Designing a minibinder against a hydrogenase maturation protease

This site mixes nonpolar and charged side chains, some on helices and some in loops. A binder must cover greasy surface without cutting polar groups off from water and leaving them unpartnered. The target is a hydrogenase maturation protease from Bryobacterales, and the binder has 69 residues. All structures here come from a model, and all effects on binding are predicted from them, not measured.

Target sequence: MKTIILAIGNSLRRDDGAAHRVLELLESQSGVFTRSLLQLAPEQSEEIAPARIVVFVDADIEPGPPRIERLPRGDPPPRSPLAHSLRPAEVVALARSLFHFTGQAYVCRVPGADFSEGEGLSGTASRNAIRAAELLRDLLYTPESR

Starting binder: MSLKEKLLKKYDELQPEGIEEGLEKFSDNEEVKEKFRIFTRFPREQQIALGEFLEKVEGMEEKFDKYLK

Predicted complex (target, then binder):
Amino acid sequence: MKTIILAIGNSLRRDDGAAHRVLELLESQSGVFTRSLLQLAPEQSEEIAPARIVVFVDADIEPGPPRIERLPRGDPPPRSPLAHSLRPAEVVALARSLFHFTGQAYVCRVPGADFSEGEGLSGTASRNAIRAAELLRDLLYTPESR
Amino acid sequence: MSLKEKLLKKYDELQPEGIEEGLEKFSDNEEVKEKFRIFTRFPREQQIALGEFLEKVEGMEEKFDKYLK
């Protein structure tokens, strides 16, 4: 079983880097591959294709607890023409369409409190990254039924 | 014409009213529309990046020629 975890965010925008901290908190595991990215690009669609589970970890500007949500299989909704990067659902849709991805896809949201220019996480983002790592461990260690 | 140029040309042929509406006017084939719908939702910068990536994937041009005509 192959799991791929992609952490996305800009570490020069404070809590927008929270996902990278989540990966730092995970210990190395057989069959689990992690990668830190600034943003998603079409290449991720080929990269994730062999995985049975893919998790996108991303900071969230909305307050609340961290959470893991399953991505729906439908088409992603339209988006602003000013966007610069692909969304997780778009990467997954490409992977299904072009590279035969058949796995399950999830988004792990890591709420932050400070997205100003600069490095370093707020206390809120740091605590949420710890909790998000716990959620990921539970997802990865939970006995699976297929 | 390169795969990137073919894709960008198709995007440029879309109507100003919207990408979804333009794609429907360009092709009556539902399979073609479904395969390209994801691409039409991308910002221009990502449409270019996708084209450049797909040019590096062996066999991808032939696959897209099947879906275009």

Each mutant is built from the best design so far, called the parent, and compared with it. Mutations are always in the binder.

1. K35Y/F42K changes Lys35 in helix 3 and Phe42 in the following loop. The starting binder cannot be placed reliably, so neither has known partners. Checked in silico, the pair looks like an upgrade and becomes the parent. Tyr35 lies against the target's Leu94 and Leu98, while Lys42 forms a salt bridge with its Glu90. Either could help locate the binder.

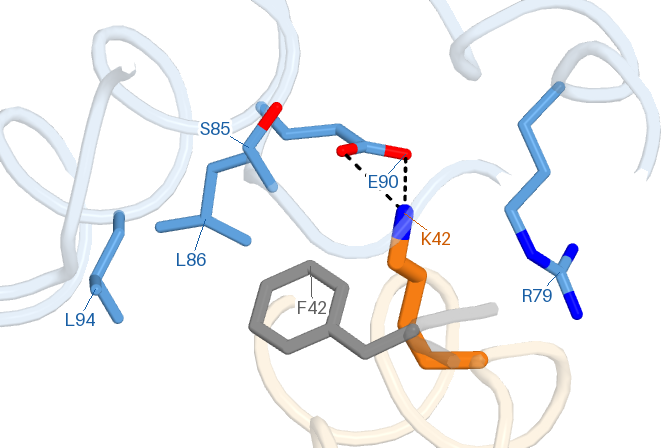
F42K near the target's Leu86, Glu90 and Leu94, with the old side chain gray, the new one orange and target residues blue. Each close-up shows one of several predicted models, with close polar atoms joined by dashes; the discussion ignores those that don't recur across predictions.

2. Y11L/K42F replaces Tyr11, a helix 1 residue with no consistent target contact, and Lys42, the partner of the target's Glu90. The prediction is that the mutant binds better, and it is carried forward. The pose shifts, and the restored Phe42 touches the target's Leu86, Glu90 and Leu94. Nonpolar burial may be worth more than the salt bridge, although Leu11, still off the interface, could act through the fold.

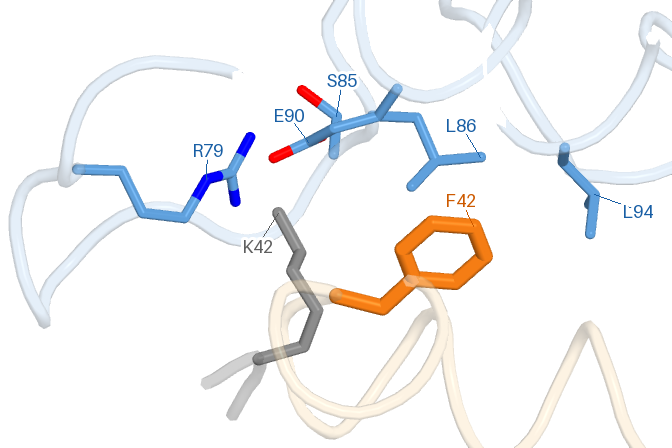
K42F beside the target's Arg79, Leu86, Glu90 and Leu94.

3. E34D/Q46A shortens Glu34, which grazes the target's Ser97, and Gln46 in helix 4, which hydrogen-bonds to the backbone of target His84 and rests against Ser85 and Leu86. With both applied, predicted binding is greatly reduced, and no reliable pose remains. Alanine cannot make that side-chain hydrogen bond, so position 46 is the likelier cause.

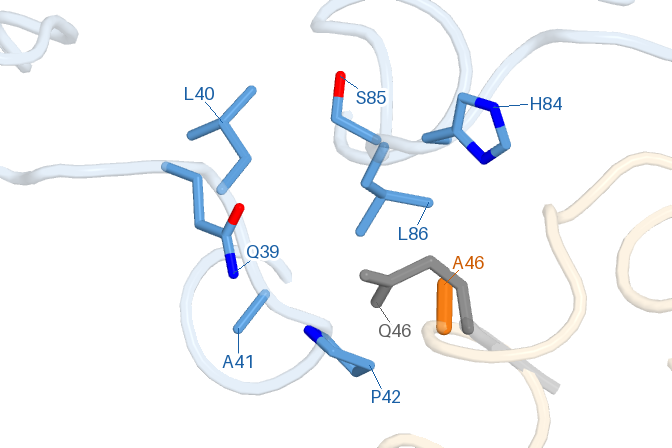
Q46A with the target's Leu40, His84, Ser85 and Leu86.

4. F39Y/R41W/E45Q alters Phe39, which covers the target's Leu94 and Leu98, Arg41, which brushes its Pro76, Arg79 and Glu90, and Glu45, which skims its His84. The model suggests that affinity stays about where it was, so the parent stands. Trp41 spreads over the target's Asp75, Pro76, Glu90 and Ala93, but Tyr39 has no consistent partner and Gln45 remains marginal. Gains and losses may cancel.

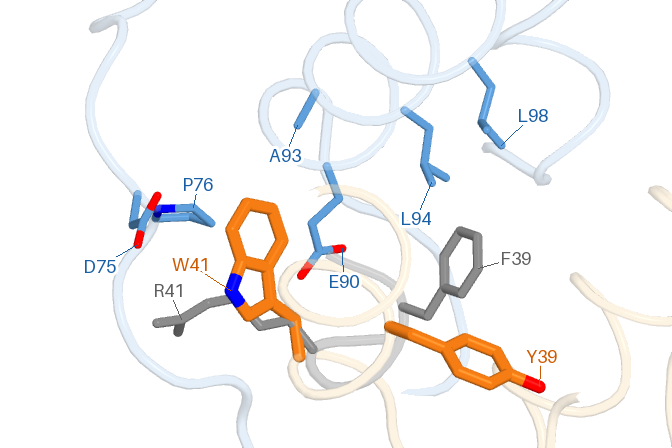
R41W and F39Y among the target's Asp75, Pro76, Glu90, Ala93, Leu94 and Leu98.

5. F42Y/Q46N/F53K changes Phe42, on the target's Leu86, Glu90 and Leu94; Gln46, bonded to its His84 backbone; and Phe53 in helix 4, on its Pro42, Glu43, Glu46 and Phe99. In silico this looks like a large downgrade, with no dependable placement. An added hydroxyl, a shorter amide and a charge in place of a ring could each be responsible.

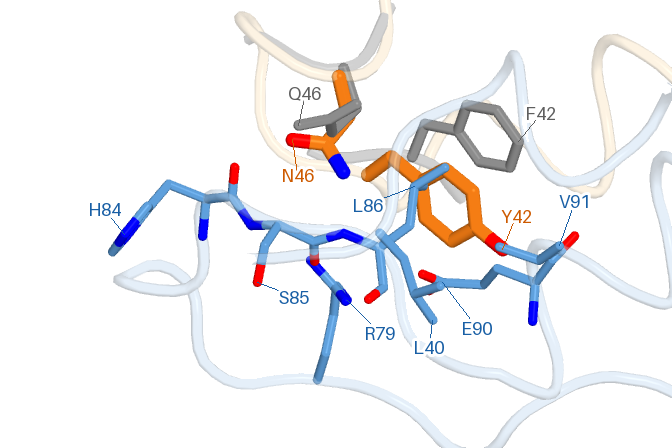
F42Y and Q46N laid onto the parent's pose, near the target's His84, Leu86 and Glu90.

6. F53Y/L54A adds a hydroxyl to Phe53, the ring against the target's Pro42 and Phe99, and trims Leu54, which just reaches its Leu98. The mutant is predicted to bind far worse, and the model cannot settle on a complex. The hydroxyl may be costly to bury, or the smaller Ala54 may loosen the binder's own packing.

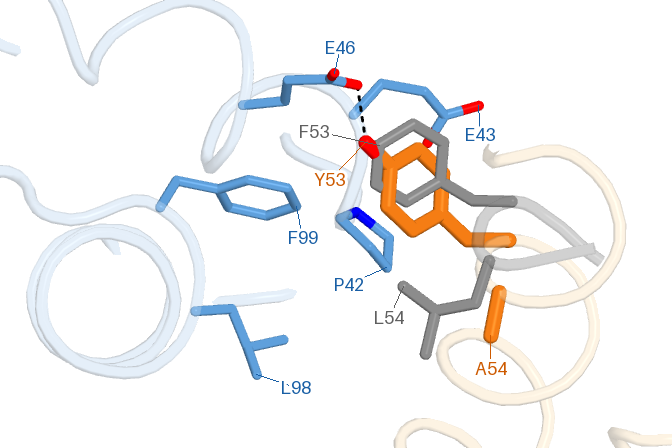
F53Y and L54A with the target's Pro42, Glu46, Leu98 and Phe99.

7. Y35F/L50M changes Tyr35, against the target's Ser97 and Leu98, and Leu50, against its Pro42. With these applied, binding is presumably maintained, and the parent is kept. Phe35 meets the target's Leu94 and Leu98, and Met50 reaches both Pro42 and Leu94, but the binder's Phe39 loses its hold on those leucines. Hydrophobic contact seems merely redistributed.

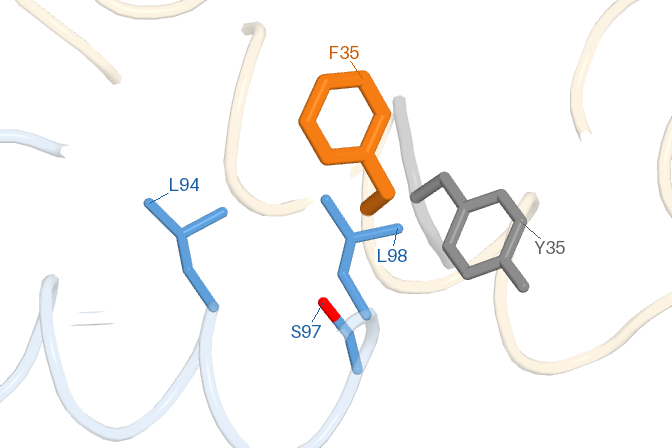
Y35F beside the target's Leu94, Ser97 and Leu98.

8. E45N shortens and neutralizes Glu45, at the start of helix 4 and hardly in contact with the target's His84. The model suggests lower affinity than before. Asn45 does hydrogen-bond to His84, but the binder's Tyr35, Phe39 and Pro43 lose contact with target Ser97, Leu98 and His84, respectively. The new bond apparently does not pay for the rearrangement.

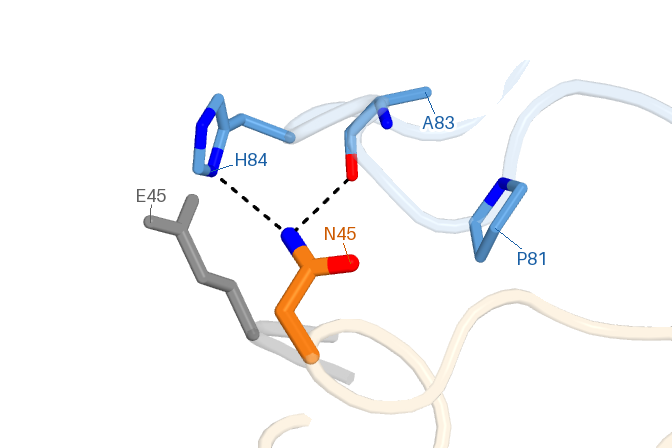
E45N near the target's Pro81, Ala83 and His84.

9. F42L/K63L replaces Phe42, on the target's Leu86, Glu90 and Leu94, and Lys63 in helix 5, at the fringe of its Leu98. Checked computationally, this is a large downgrade that leaves the pose uncertain. Leucine may fill position 42 less well in this parent, or losing the lysine may disturb helix 5. The pair cannot tell us which.

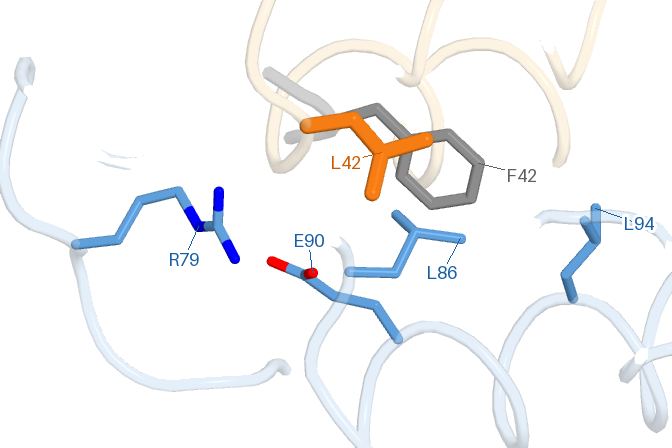
F42L laid onto the parent's pose, with the target's Leu86, Glu90 and Leu94.

10. E45Y/F53Y puts tyrosine in place of Glu45, near the target's His84, and Phe53, against its Pro42, Glu43, Glu46 and Phe99. The forecast is much weaker binding, without a trustworthy pose. Tyr53 is shared with mutant 6, which casts suspicion on its hydroxyl, though it has a companion mutation both times.

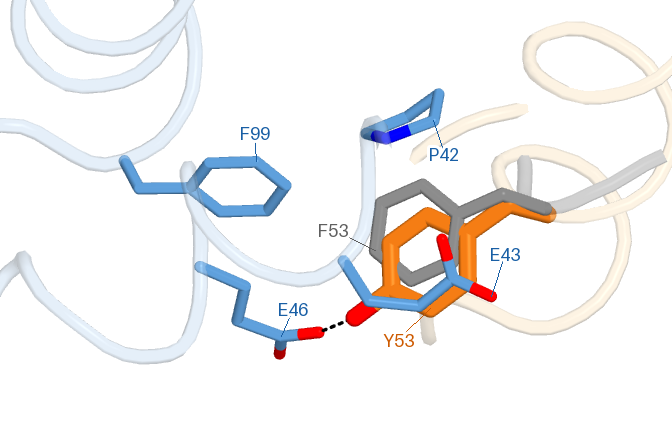
F53Y among the target's Pro42, Glu43, Glu46 and Phe99.

11. A49V enlarges Ala49 in helix 4, which touches the target's Pro42. With valine there, computed binding is sharply reduced. Val49 still touches Pro42, and the binder's Pro43 loses target Ala83, too small a change to explain the drop. A beta-branched side chain may crowd this spot, and valine also suits helices less well than alanine.

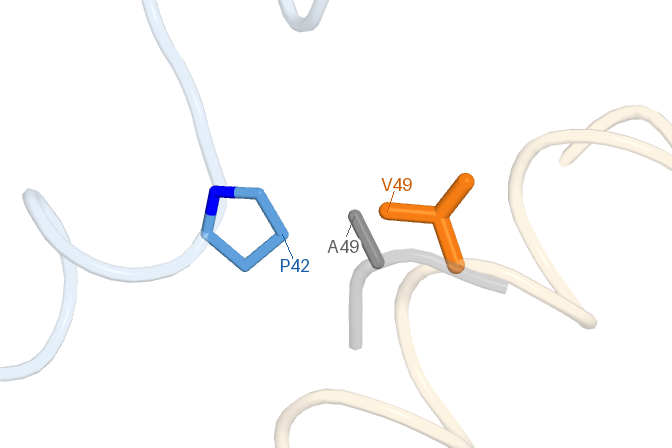
A49V next to the target's Pro42.

12. E34K/R41H changes two peripheral residues of helix 3: Glu34, by the target's Ser97, and Arg41, by its Pro76, Arg79 and Glu90. The model puts affinity lower than before. Lys34 finds no regular partner, His41 leans on target Pro78, and the binder's Met60 leaves target Phe99. These contacts offer no clear explanation.

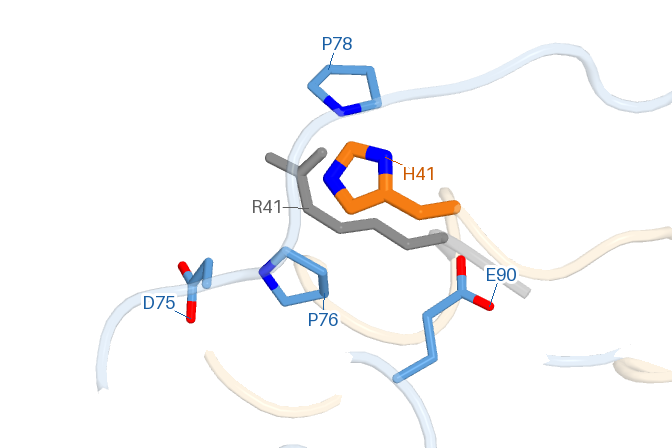
R41H with the target's Asp75, Pro76, Pro78 and Glu90.

13. P43H/F53Y replaces the loop residue Pro43, against the target's Arg79, Ala83 and His84, and Phe53, against its Pro42, Glu43, Glu46 and Phe99. In silico it looks like a downgrade. His43 touches target Leu82 instead, and Tyr53 hydrogen-bonds to target Glu46 but loses Pro42 and Phe99. The hydroxyl may draw the ring off its nonpolar partners, while removing proline may slacken the loop.

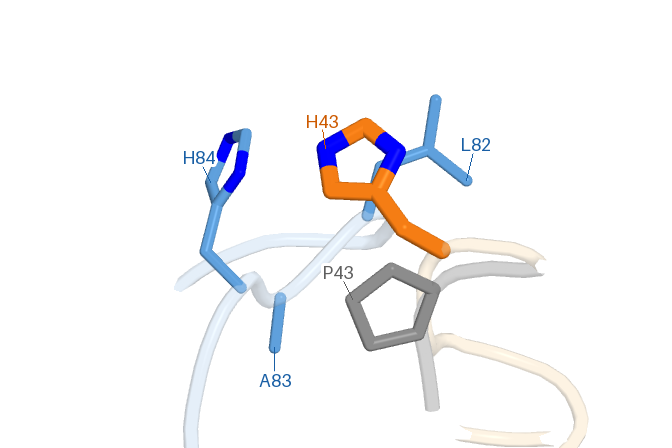
P43H, with the parent laid onto the new pose, near the target's Leu82, Ala83 and His84.

14. I38L/T40S changes Ile38, which touches the target's Ala93, and Thr40, which has no lasting target contact. The mutant is expected to bind better and becomes the parent. Leu38 reaches the target's Pro76, Ala93 and Leu94, while Ser40 stays off the interface. The binder's Glu45 also gains a hydrogen bond to target His84, and its Leu50 meets Leu94. Leucine's shape probably fits better, though both mutations remove beta branching from helix 3.

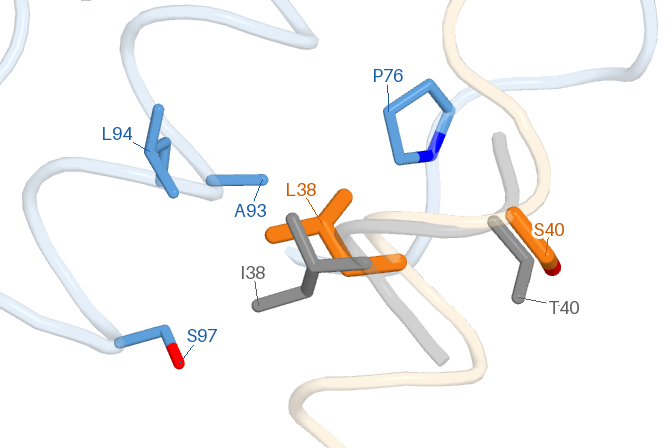
I38L and T40S with the target's Pro76, Ala93, Leu94 and Ser97.

15. Y35S/F42Y shrinks Tyr35, on the target's Ser97 and Leu98, and adds a hydroxyl to Phe42, on its Leu86, Glu90 and Leu94. With both applied, predicted binding falls steeply and the placement becomes unreliable. Serine is probably too short to cover Leu98, and Tyr42, also present in mutant 5, may be a poor fit.

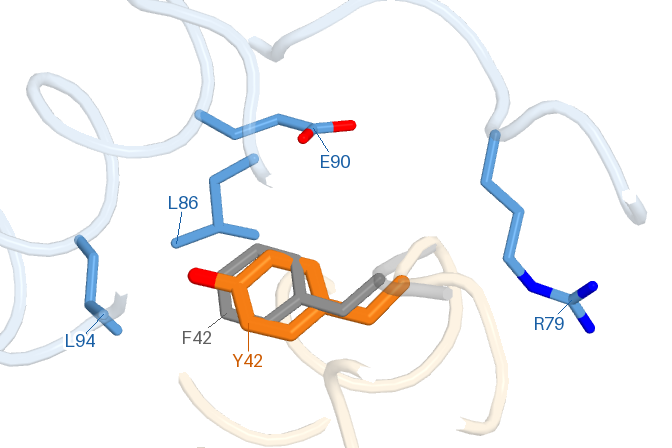
F42Y beside the target's Arg79, Leu86, Glu90 and Leu94.

16. N29D/L38F changes Asn29, a loop residue with no stable target contact, and Leu38, against the target's Pro76, Ala93 and Leu94. The model suggests far lower affinity and finds no convincing pose. A rigid ring may be too bulky where isoleucine and leucine fit, although the new charge at Asp29 cannot be excluded.

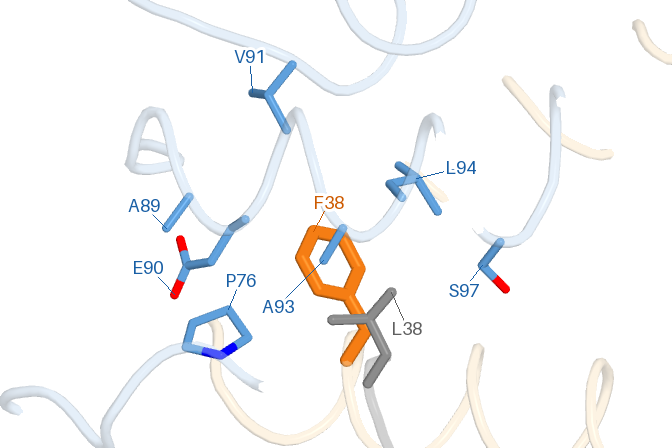
L38F laid onto the parent's pose, near the target's Pro76, Glu90, Ala93 and Leu94.

17. Y35K returns Tyr35, which rests on the target's Ser97 and Leu98, to the starting lysine. Checked in silico, it looks like an upgrade and is the new parent. Lys35 keeps contact with Leu98 and hydrogen-bonds to the backbone of Ser97. Its long chain likely supplies nonpolar surface while its amine finds a carbonyl. The starting binder has this lysine too, so its value evidently depends on the rest of the design.

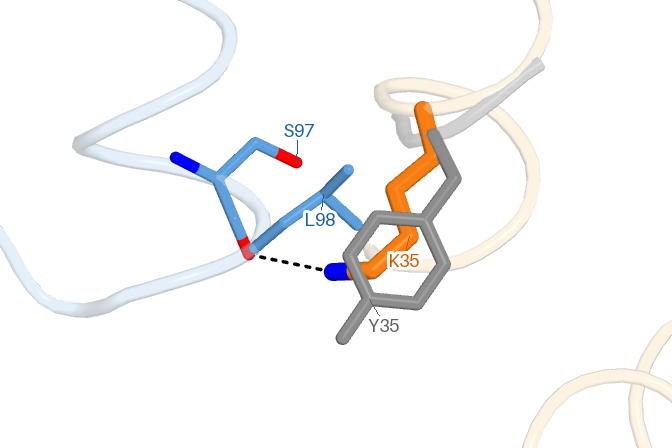
Y35K beside the target's Ser97 and Leu98.

18. F42L/E45S/M60F changes Phe42, on the target's Leu86, Glu90 and Leu94; Glu45, bonded to its His84; and Met60 in helix 5, on its Phe99. The prediction is stronger binding, and all three are carried forward. Leu42 retains Glu90 and Leu94, Ser45 hydrogen-bonds to the backbone of target Ala83, and Phe60 lies on target Leu98. The binder's Pro43 and Arg44 also engage target Pro81, the latter backbone to backbone. Smaller side chains may let the target loop approach, but no mutation is isolated. In this background Leu42 is tolerated, so it need not be the culprit in mutant 9.

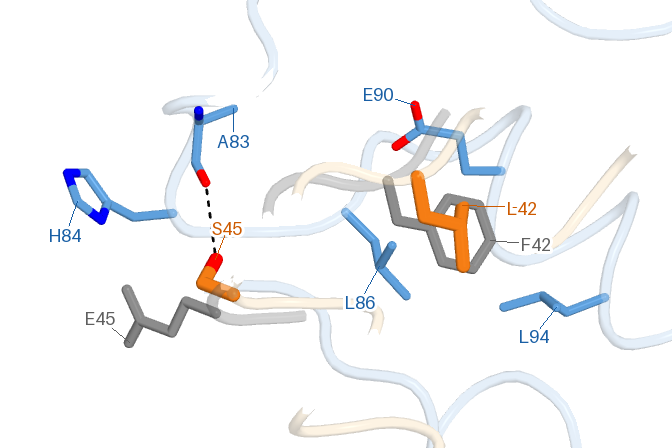
F42L and E45S with the target's Ala83, His84, Leu86, Glu90 and Leu94.

19. L42F/F53E/F60S replaces Leu42, on the target's Glu90 and Leu94; Phe53, on its Pro42, Glu43, Glu46 and Phe99; and Phe60, on its Leu98. With these applied, binding is presumably much reduced, and no credible pose survives. Phe42 is accommodated in earlier parents, so the lost rings are likelier causes. Glu53 would also bring negative charge beside the target's glutamates.

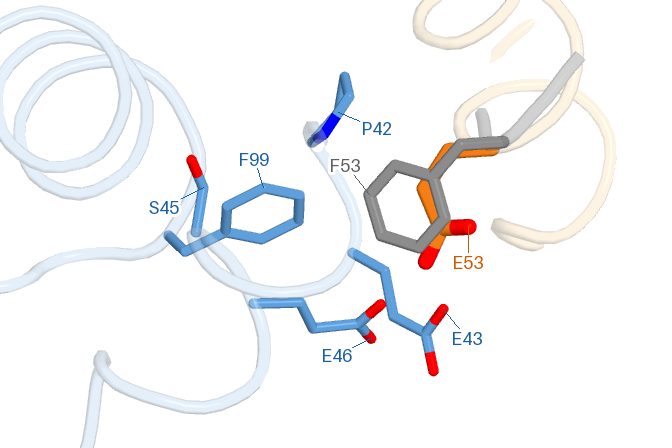
F53E among the target's Pro42, Glu43, Glu46 and Phe99.

The best design is mutant 18, which is predicted to bind far better than the start and has a well-defined modelled interface. Its net mutations are Y11L/I38L/T40S/F42L/E45S/M60F.

Final binder: MSLKEKLLKKLDELQPEGIEEGLEKFSDNEEVKEKFRLFSRLPRSQQIALGEFLEKVEGFEEKFDKYLK

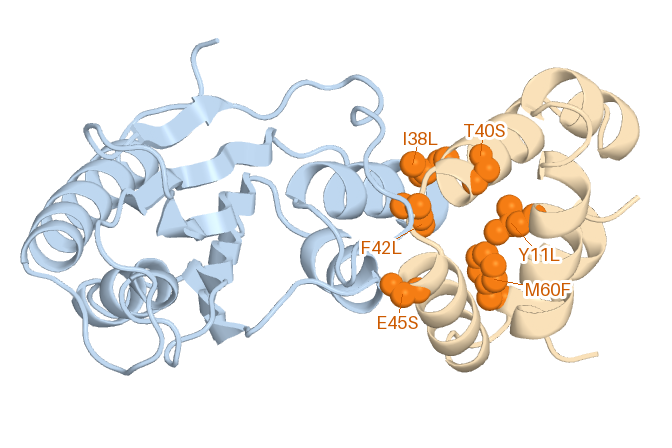
The final complex, with the target pale blue, the binder pale orange and side chains that differ from the start as orange spheres.

The predictions favor nonpolar cover for the target's Ala93, Leu94 and Leu98, supplied by the binder's Leu38, Phe39, Leu42 and Phe60. Position 42 takes leucine or phenylalanine, depending on its surroundings. At the edge, Lys35 combines contact with target Leu98 and a bond to the Ser97 backbone, and Arg41 pairs with target Asp75. Around the target's Pro42 and Phe99, the preference is for phenylalanine at binder position 53 and a small alanine at 49, supported by Leu50 and Val57.

Along the target loop from Pro81 to Leu86, the model favors hydrogen bonds to the backbone, made by the binder's Arg44 main chain, Ser45 and Gln46, with Pro43 lying against the loop.

The clearest things to avoid are valine at binder position 49 and asparagine at 45, each tested alone. Tyrosine or a charge at 53, tyrosine at 42, a shorter side chain at 46 and phenylalanine at 38 are also disfavored, though only in combination with other mutations. A new hydrogen bond appears to be a poor trade here when it costs existing nonpolar contact.